Refining a helical minibinder against Zinc finger BED domain-containing protein 4

The starting design is a 94-residue minibinder that lays two helices against a largely helical surface of Zinc finger BED domain-containing protein 4, from Clupeocephala. All structures and outcomes here are predictions, and none rests on a binding measurement.

The target sequence, possibly one domain of the protein: MVRDALKVMKATLDKVKGMVEFFHKSTRATEKLKSTQRQMDMPELRLKQDCATRWNSTLYMLKRVLESKDAIISTLALINAHIDALDQEEWEALQETCTVLELFEQVTVEISSERYI

The starting binder: QEDDEDEEKLRRLARRLRFLKAVLAIFEEALEDITEDTLDQIFEKRRDDDDDDDDDDEDEEEWERLKEIARRKFKKAREKARERLRELEEAINS

Computed backbone of the complex, before any changes:
């Protein structure tokens, strides 16, 4: 059970990482994303890349992608990007993943901000 | 007729449940590694601010104290994640 779900999770995360990298490597795509965010009255936020050495960087990447979901979908369609898109089930799985990961990130925030000693 | 959409929704929920179970299982198996990685992040931040004294016996005691605090807090987070999982299971079965 866990092994099969790990394969599905990896495939979805790889799609997200590829999408984020696409925006980071293309000035045109990045500027179009900002324009689309502005048109949709959304914050003009850049996507965040994952850092392999820290577990919580994946959470931050996913949260930013979810915040920008509608703008990302619209931008990719407008520029006719040739990257794998996430389907609705994958978007829903990302949301649930963030909900769970946030519970663990809250521990990090509490320890970092408290003066235990 | 009636809805293939309802069965499709149930299948999607079941796949989401399996996905979420996998995420939780990974975190449960890696809880000790996550605890130490979290403490490493915090230690880097504190060392960057200040003196370079190499480890002391006091630092080892503080490390173990923080590790126990973090372990307890991560166990609480794990239980909250399990509760959300149960809520999703109940929604599927209702």
């Amino acid at each position: 059970m866990v092994r099969d779900a790990l394969k599905v999770m990896k495939a979805t995360l790889d799609k997200v990482k590829g999408m984020v990298e696409f925006f980071h490597k293309s000035t045109r795509a990045t500027e179009k994303l900002k324009s689309t965010q502005r048109q949709m009255d959304m914050p003009e936020l850049r996507l965040k890349q994952d850092c392999a050495t820290r577990w919580n960087s994946t959470l931050y990447m996913l949260k930013r992608v979810l915040e920008s979901k509608d703008a990302i979908i619209s931008t990719l369609a407008l520029i006719n990007a040739h990257i794998d898109a996430l389907d609705q089930e994958e978007w829903e799985a990302l949301q649930e993943t963030c909900t769970v990961l946030e519970l663990f990130e809250q521990v990090t925030v509490e320890i970092s901000s408290e003066r235990y000693i | 007729q009636e809805d293939d959409e309802d069965e499709e929704k149930l299948r999607r929920l079941a796949r989401r449940l399996r996905f979420l179970k996998a995420v939780l299982a990974i975190f449960e198996e890696a809880l000790e590694d996550i605890t130490e990685d979290t403490l490493d992040q915090i230690f880097e931040k504190r060392r960057d601010d200040d003196d370079d004294d190499d480890d002391d016996d006091e630092d080892e005691e503080e490390w173990e104290r923080l590790k126990e605090i973090a372990r307890r807090k991560f166990k609480k987070a794990r239980e909250k994640a399990r509760e959300r999982l149960r809520e999703l299971e109940e929604a599927i079965n209702s």

On the binder's first helix, Arg15 and Arg16 form salt bridges with the target's Glu89 and Glu96. Further along, Phe19 rests on the target's Met9 and Ala93, and Phe27 on its Trp55, Leu101 and Phe104. The second helix sets Phe74 against the target's Phe104 and Val107, and pairs Lys73 with its Glu110. Each step makes substitutions in the current lead, the best binder so far, and is judged against it.

The first step, Phe74Ala/Arg84Val, is computed to be strongly unfavorable. In the starting design, Phe74 covers the target's Phe104 and Val107, and Arg84 lies against its Thr99. The variant has no reliable pose, so its contacts cannot be read. Shrinking an aromatic ring to a methyl group plausibly leaves a cavity, but either substitution could be responsible.

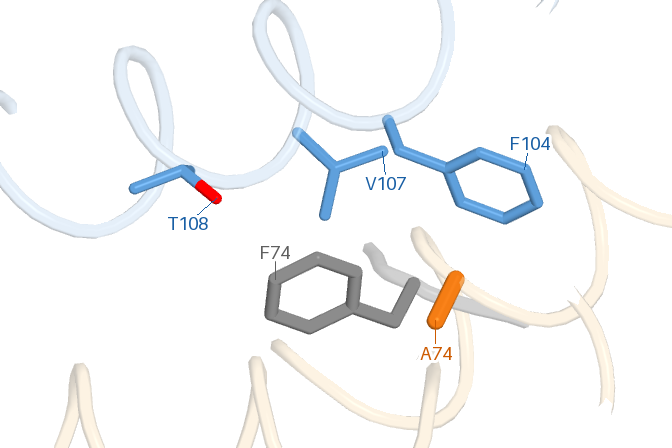
Phe74Ala beside the target's Phe104, Val107 and Thr108, with the old side chain in gray, the new one in orange and target residues in blue. Only one of the repeated predictions is pictured each time, with dashes for its possible hydrogen bonds; the text follows the consensus of the predictions, so the two can differ.

Arg18Asn/Leu20Trp comes out about level in the prediction and is not kept. Neither residue at position 18 holds a steady contact. Leu20 touches the target's Glu96 and Val100, while tryptophan also reaches Thr99 and Leu103 and hydrogen bonds to Glu96. The larger ring seems to fit, but the wider contact brings this pair no evident gain.

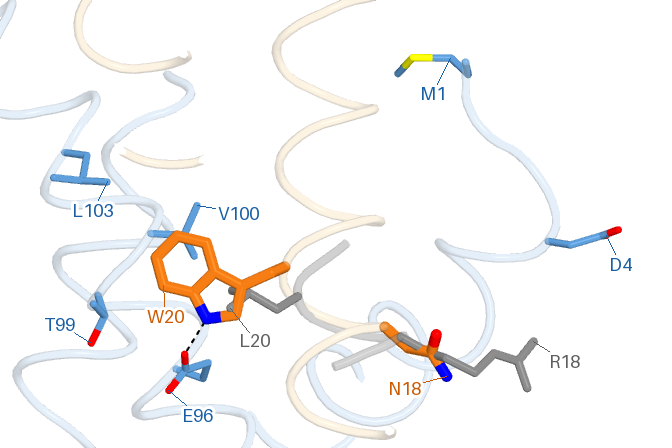
Arg18Asn/Leu20Trp with the target's Asp4, Glu96, Thr99, Val100 and Leu103.

Ile34Thr/Gln41Met is disfavored by the calculation. Originally Ile34 sits against the target's Trp55 and Gln41 against its Arg54, and the variant cannot be placed with confidence. Threonine offers an indole ring less nonpolar surface, and methionine gives up glutamine's polar amide, so either could be costly.

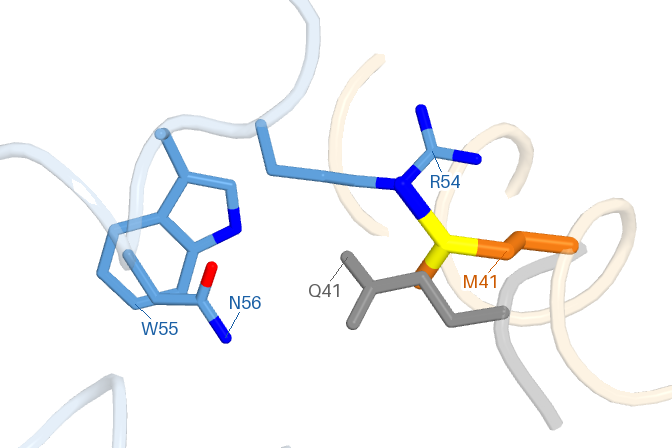
Gln41Met near the target's Arg54, Trp55 and Asn56.

Arg71Glu comes out ahead in the prediction and becomes the current lead. Neither side chain makes steady contact with the target. Elsewhere, the binder's Leu66, Ile69 and Lys73 settle onto the target's Ile111, while Ile26 loses touch with its Met9. The charge reversal may act indirectly, by changing how the second helix sits.

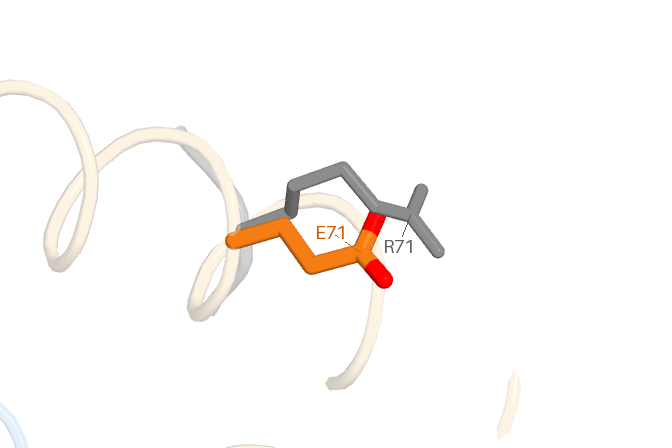
Arg71Glu, with no target residue near enough to be drawn.

Glu8Asp/Asp37Glu is computed to be unfavorable. Glu8 only grazes the target's Glu89, and the shorter aspartate has no steady partner. Asp37 lies against the target's Trp55 and hydrogen bonds to its backbone; glutamate does the same and extends to Arg54. However, the binder's Arg78 and Ala81 come away from the target's Phe104, so the local gain may come at the expense of fit elsewhere.

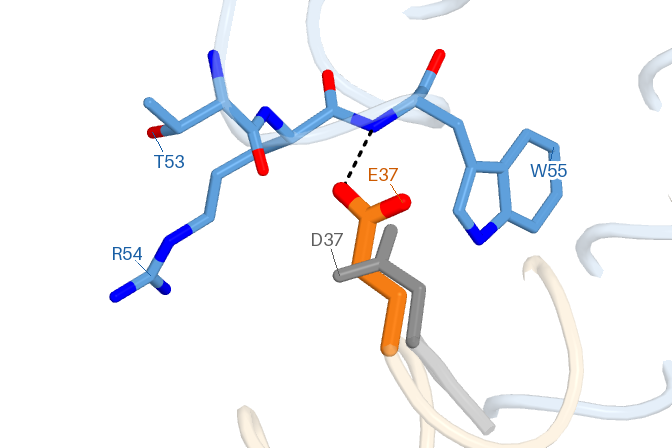
Asp37Glu at the target's Thr53, Arg54 and Trp55.

Glu8Asp/Asp37Asn falls behind in the prediction. Asparagine keeps the contacts with the target's Trp55 and adds a hydrogen bond to its Thr53 backbone, but the binder's Leu66 and Ile69 leave the target's Ile111. Because this step and the previous one share Glu8Asp, neither shows that position 37 is to blame.

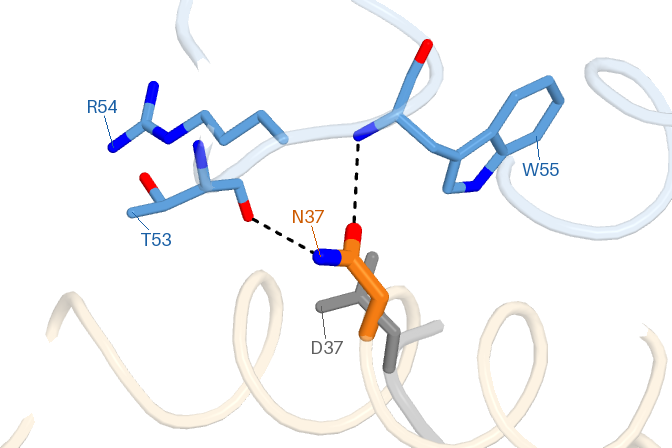
Asp37Asn at the target's Thr53, Arg54 and Trp55.

The calculation disfavors Arg16Trp. Arginine lies along the target's Glu92 and Glu96 and forms a salt bridge with the latter. Tryptophan instead meets the target's Met9, Glu89 and Ala93, and the binder's Phe19 loses contact with Thr12 and Ala93. This lone substitution suggests that the acidic patch prefers a flexible, positive side chain to a bulky neutral one.

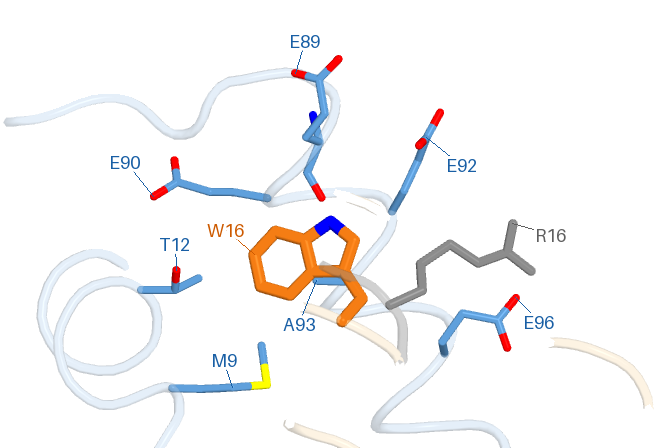
Arg16Trp among the target's Met9, Glu89, Glu92, Ala93 and Glu96.

Arg12Ala/Val23Ile is favored by the calculation, and both substitutions are carried forward. Alanine gives up Arg12's salt bridge to the target's Glu92. At position 23, valine only brushes a mostly nonpolar patch, whereas isoleucine packs against the target's Met9, Thr97 and Val100. The binder's Arg15 also gains contact with the target's Glu90 and Ala93. Better filling by the extra carbon is a plausible reason, though the two effects are not separated.

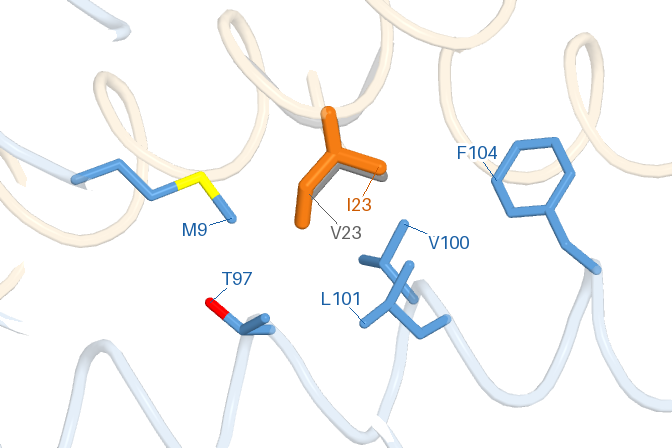
Val23Ile facing the target's Met9, Thr97, Val100, Leu101 and Phe104.

Phe19Leu/Lys80Gln comes out behind in the prediction. Phe19 spans the target's Val8, Met9, Thr12 and Ala93, while leucine keeps only Met9 of these and picks up Glu96. Gln80 scarcely reaches the target's Leu103, on which lysine rests, and the binder's Arg11 loses its salt bridge to the target's Glu89. Both new side chains are smaller, and both may leave surface poorly covered.

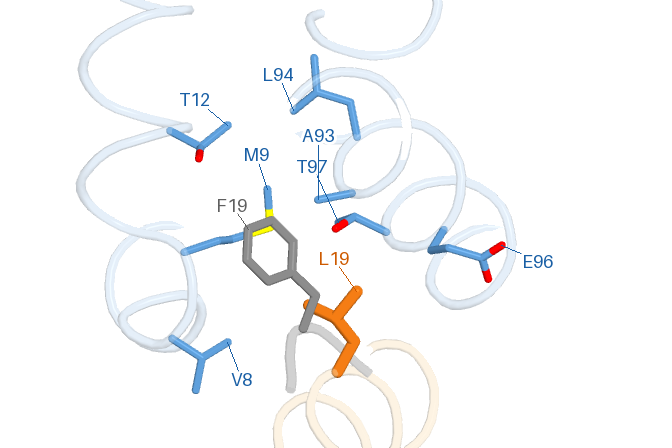
Phe19Leu with the target's Val8, Met9, Thr12, Ala93 and Glu96.

Phe27Leu is computed to be unfavorable. Leucine still meets the target's Leu101 and Phe104 but no longer reaches Trp55, and the binder's Arg11 and Arg15 lose their salt bridges to the target's Glu89. The ring appears to be needed to span the gap between the target's helices.

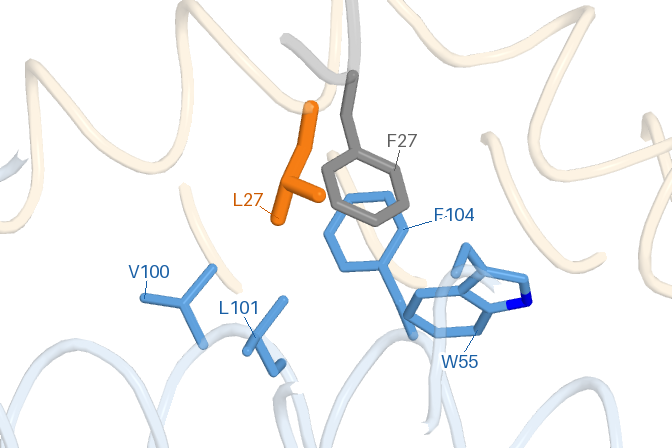
Phe27Leu among the target's Trp55, Val100, Leu101 and Phe104.

Glu36Arg/Ile69Lys is strongly disfavored by the calculation. Position 36 has no steady partner before or after. Ile69 sits on the target's Ile111 and Tyr116; lysine keeps Ile111 but trades Tyr116 for a salt bridge with Glu114. An exposed ion pair may be poor compensation for nonpolar packing, although the charge reversal at position 36 could also contribute.

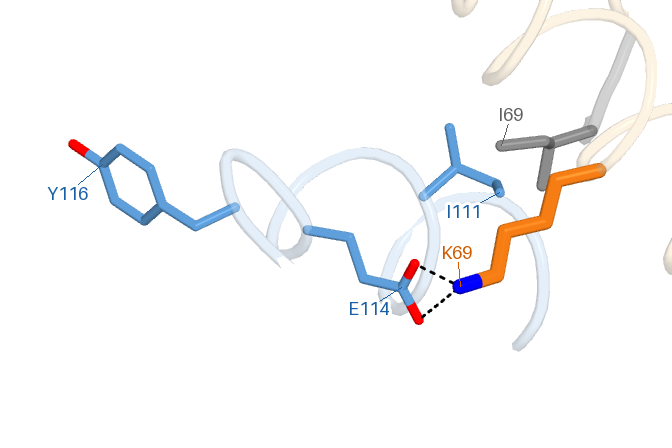
Ile69Lys near the target's Ile111, Glu114 and Tyr116.

Arg16His/Ala70Leu lands far behind in the prediction. Histidine, shorter and mostly uncharged, stays on the target's Glu92 and Ala93 but loses the salt bridge to Glu96, as tryptophan did. Leu70 touches the target's Ile111 just as alanine does. The missing charge probably matters, but crowding by leucine cannot be excluded.

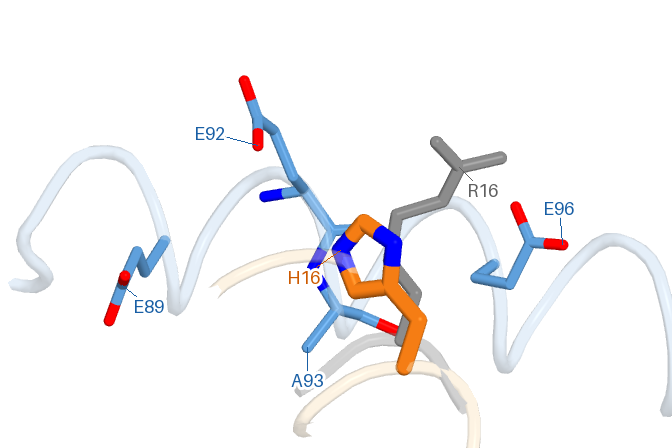
Arg16His with the target's Glu89, Glu92, Ala93 and Glu96.

Glu8Arg/Lys45Arg is computed to be favorable and gives the new current lead. Glu8 skims the target's Glu89, and arginine lightly touches Gln88, Glu89 and Glu92. Arg45 just reaches the target's Ser112, where lysine has no steady contact. These contacts are too faint to explain much, though replacing a negative charge with a positive one near glutamates could help at a distance.

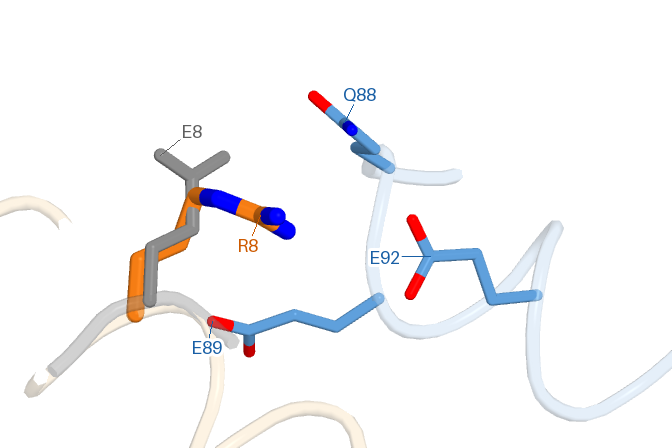
Glu8Arg near the target's Gln88, Glu89 and Glu92.

Ile26Met/Ala30Glu is neither favored nor disfavored by the calculation, and the current lead stands. Ile26 rests on the target's Leu6, whereas methionine only brushes its Leu101. Position 30 makes no steady contact in either form. The Leu6 contact may be dispensable, unless the two substitutions offset each other.

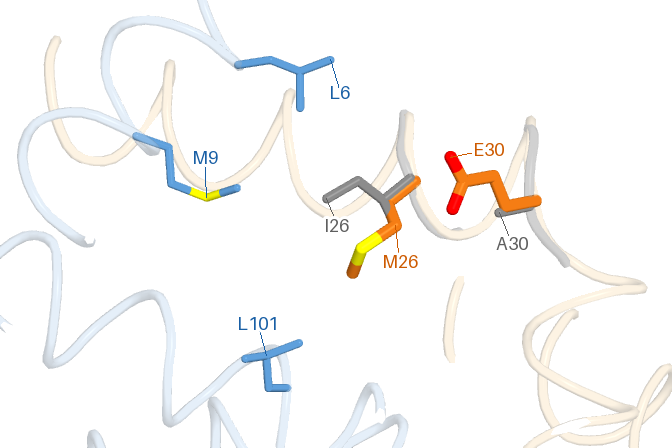
Ile26Met/Ala30Glu with the target's Leu6, Met9 and Leu101.

Phe27Leu, now made in the lead that carries Arg8 and Arg45, comes out far behind in the prediction. Again leucine keeps the target's Leu101 and Phe104 and loses Trp55, and again the binder's Arg11 parts from the target's Glu89. The same loss in two backgrounds strengthens the case for the aromatic ring.

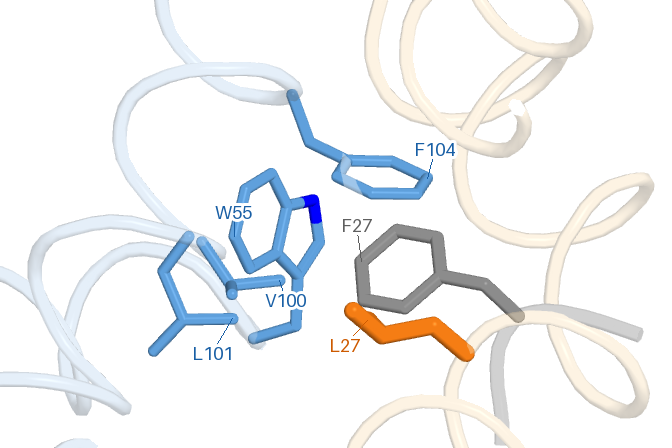
Phe27Leu beside the target's Trp55, Val100, Leu101 and Phe104.

The calculation disfavors Arg65Asn/Phe74Tyr. Arg65 has only glancing contact with the target's Tyr116 and Ile117, and asparagine has no steady partner. In the current lead, Phe74 touches the target's Trp55, Phe104 and Val107; tyrosine hydrogen bonds to Thr108 but loses Trp55. Accommodating the hydroxyl may shift the ring, though its effect is not isolated.

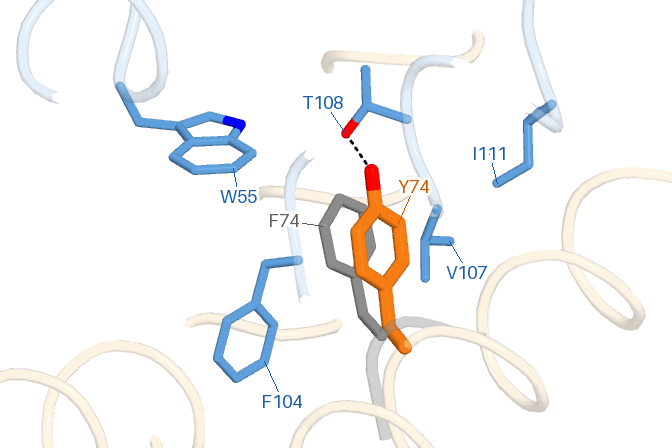
Phe74Tyr among the target's Trp55, Phe104, Val107, Thr108 and Ile111.

Ile34Tyr/Glu62Thr is computed to be unfavorable. Tyrosine lies on the target's Trp55 as isoleucine does, with no new partner for its added bulk. Threonine drops Glu62's contact with the target's Ile117, and the binder's Ile42 leaves the target's Ser112. The cost could lie in those losses or in a poorer fit at position 34.

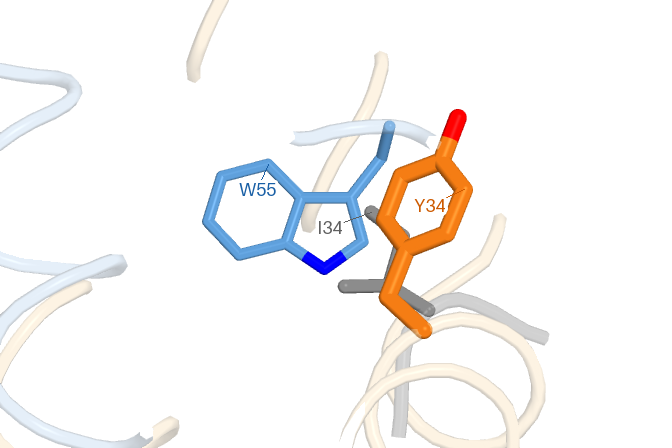
Ile34Tyr against the target's Trp55.

Ala30Glu/Lys73Leu comes out ahead in the prediction and is kept. Position 30 still has no steady contact. Leucine packs on the target's Val107, Glu110 and Ile111 as lysine does, but without the salt bridge to Glu110. A nonpolar side chain may suit the flanking valine and isoleucine better. Ala30Glu's earlier appearance in a neutral pair points toward Lys73Leu, without proving its role.

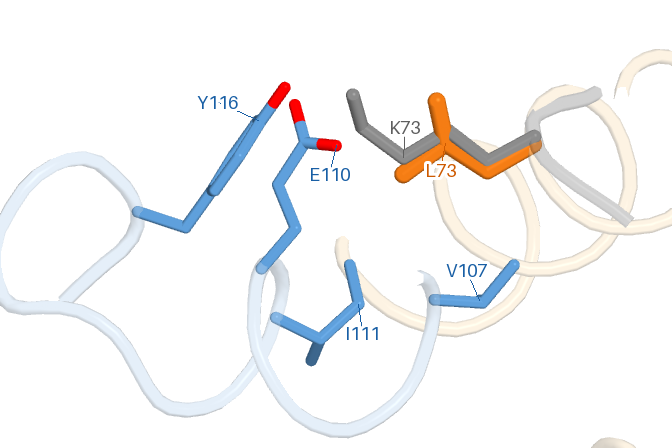
Lys73Leu with the target's Val107, Glu110, Ile111 and Tyr116.

The best design overall carries Glu8Arg/Arg12Ala/Val23Ile/Ala30Glu/Lys45Arg/Arg71Glu/Lys73Leu. It comes out far ahead of the start in the prediction, with a confidently modelled interface.

Its sequence: QEDDEDERKLRALARRLRFLKAILAIFEEELEDITEDTLDQIFERRRDDDDDDDDDDEDEEEWERLKEIAERLFKKAREKARERLRELEEAINS

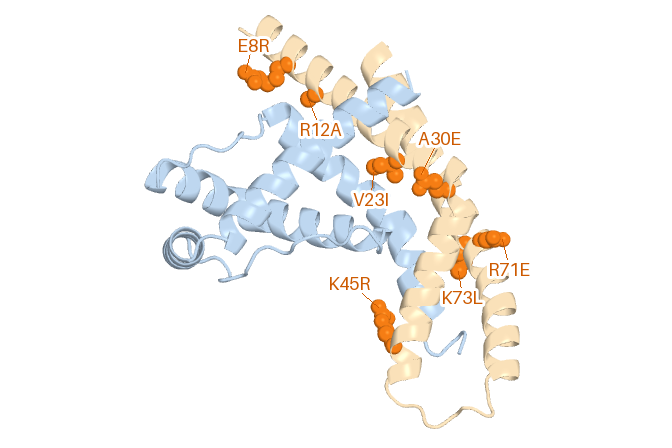
The final complex, with the target in pale blue, the binder in pale orange and the side chains that differ from the start as orange spheres.

Against this target, the predictions favor a nonpolar center with complementary charges at its ends. The clearest preference is phenylalanine at binder position 27, spanning the target's Trp55, Leu101 and Phe104. Paired substitutions also support phenylalanine at 19 and 74, and aliphatic side chains at 23, 34, 69 and 73: Ile23 on the target's Thr97 and Val100, Ile34 on its Trp55, and Ile69 and Leu73 around its Ile111.

At the acidic end, the predictions favor keeping the binder's Arg16 paired with the target's Glu96, with Arg11 and Arg15 near its Glu89. At the other end, the binder's Asp37 and Glu44 form modelled salt bridges with the target's Arg54. The calculations argue against shrinking the central aromatic rings, removing the charge at position 16, or giving up packing on the target's Trp55 or Tyr116 for a new hydrogen bond or ion pair.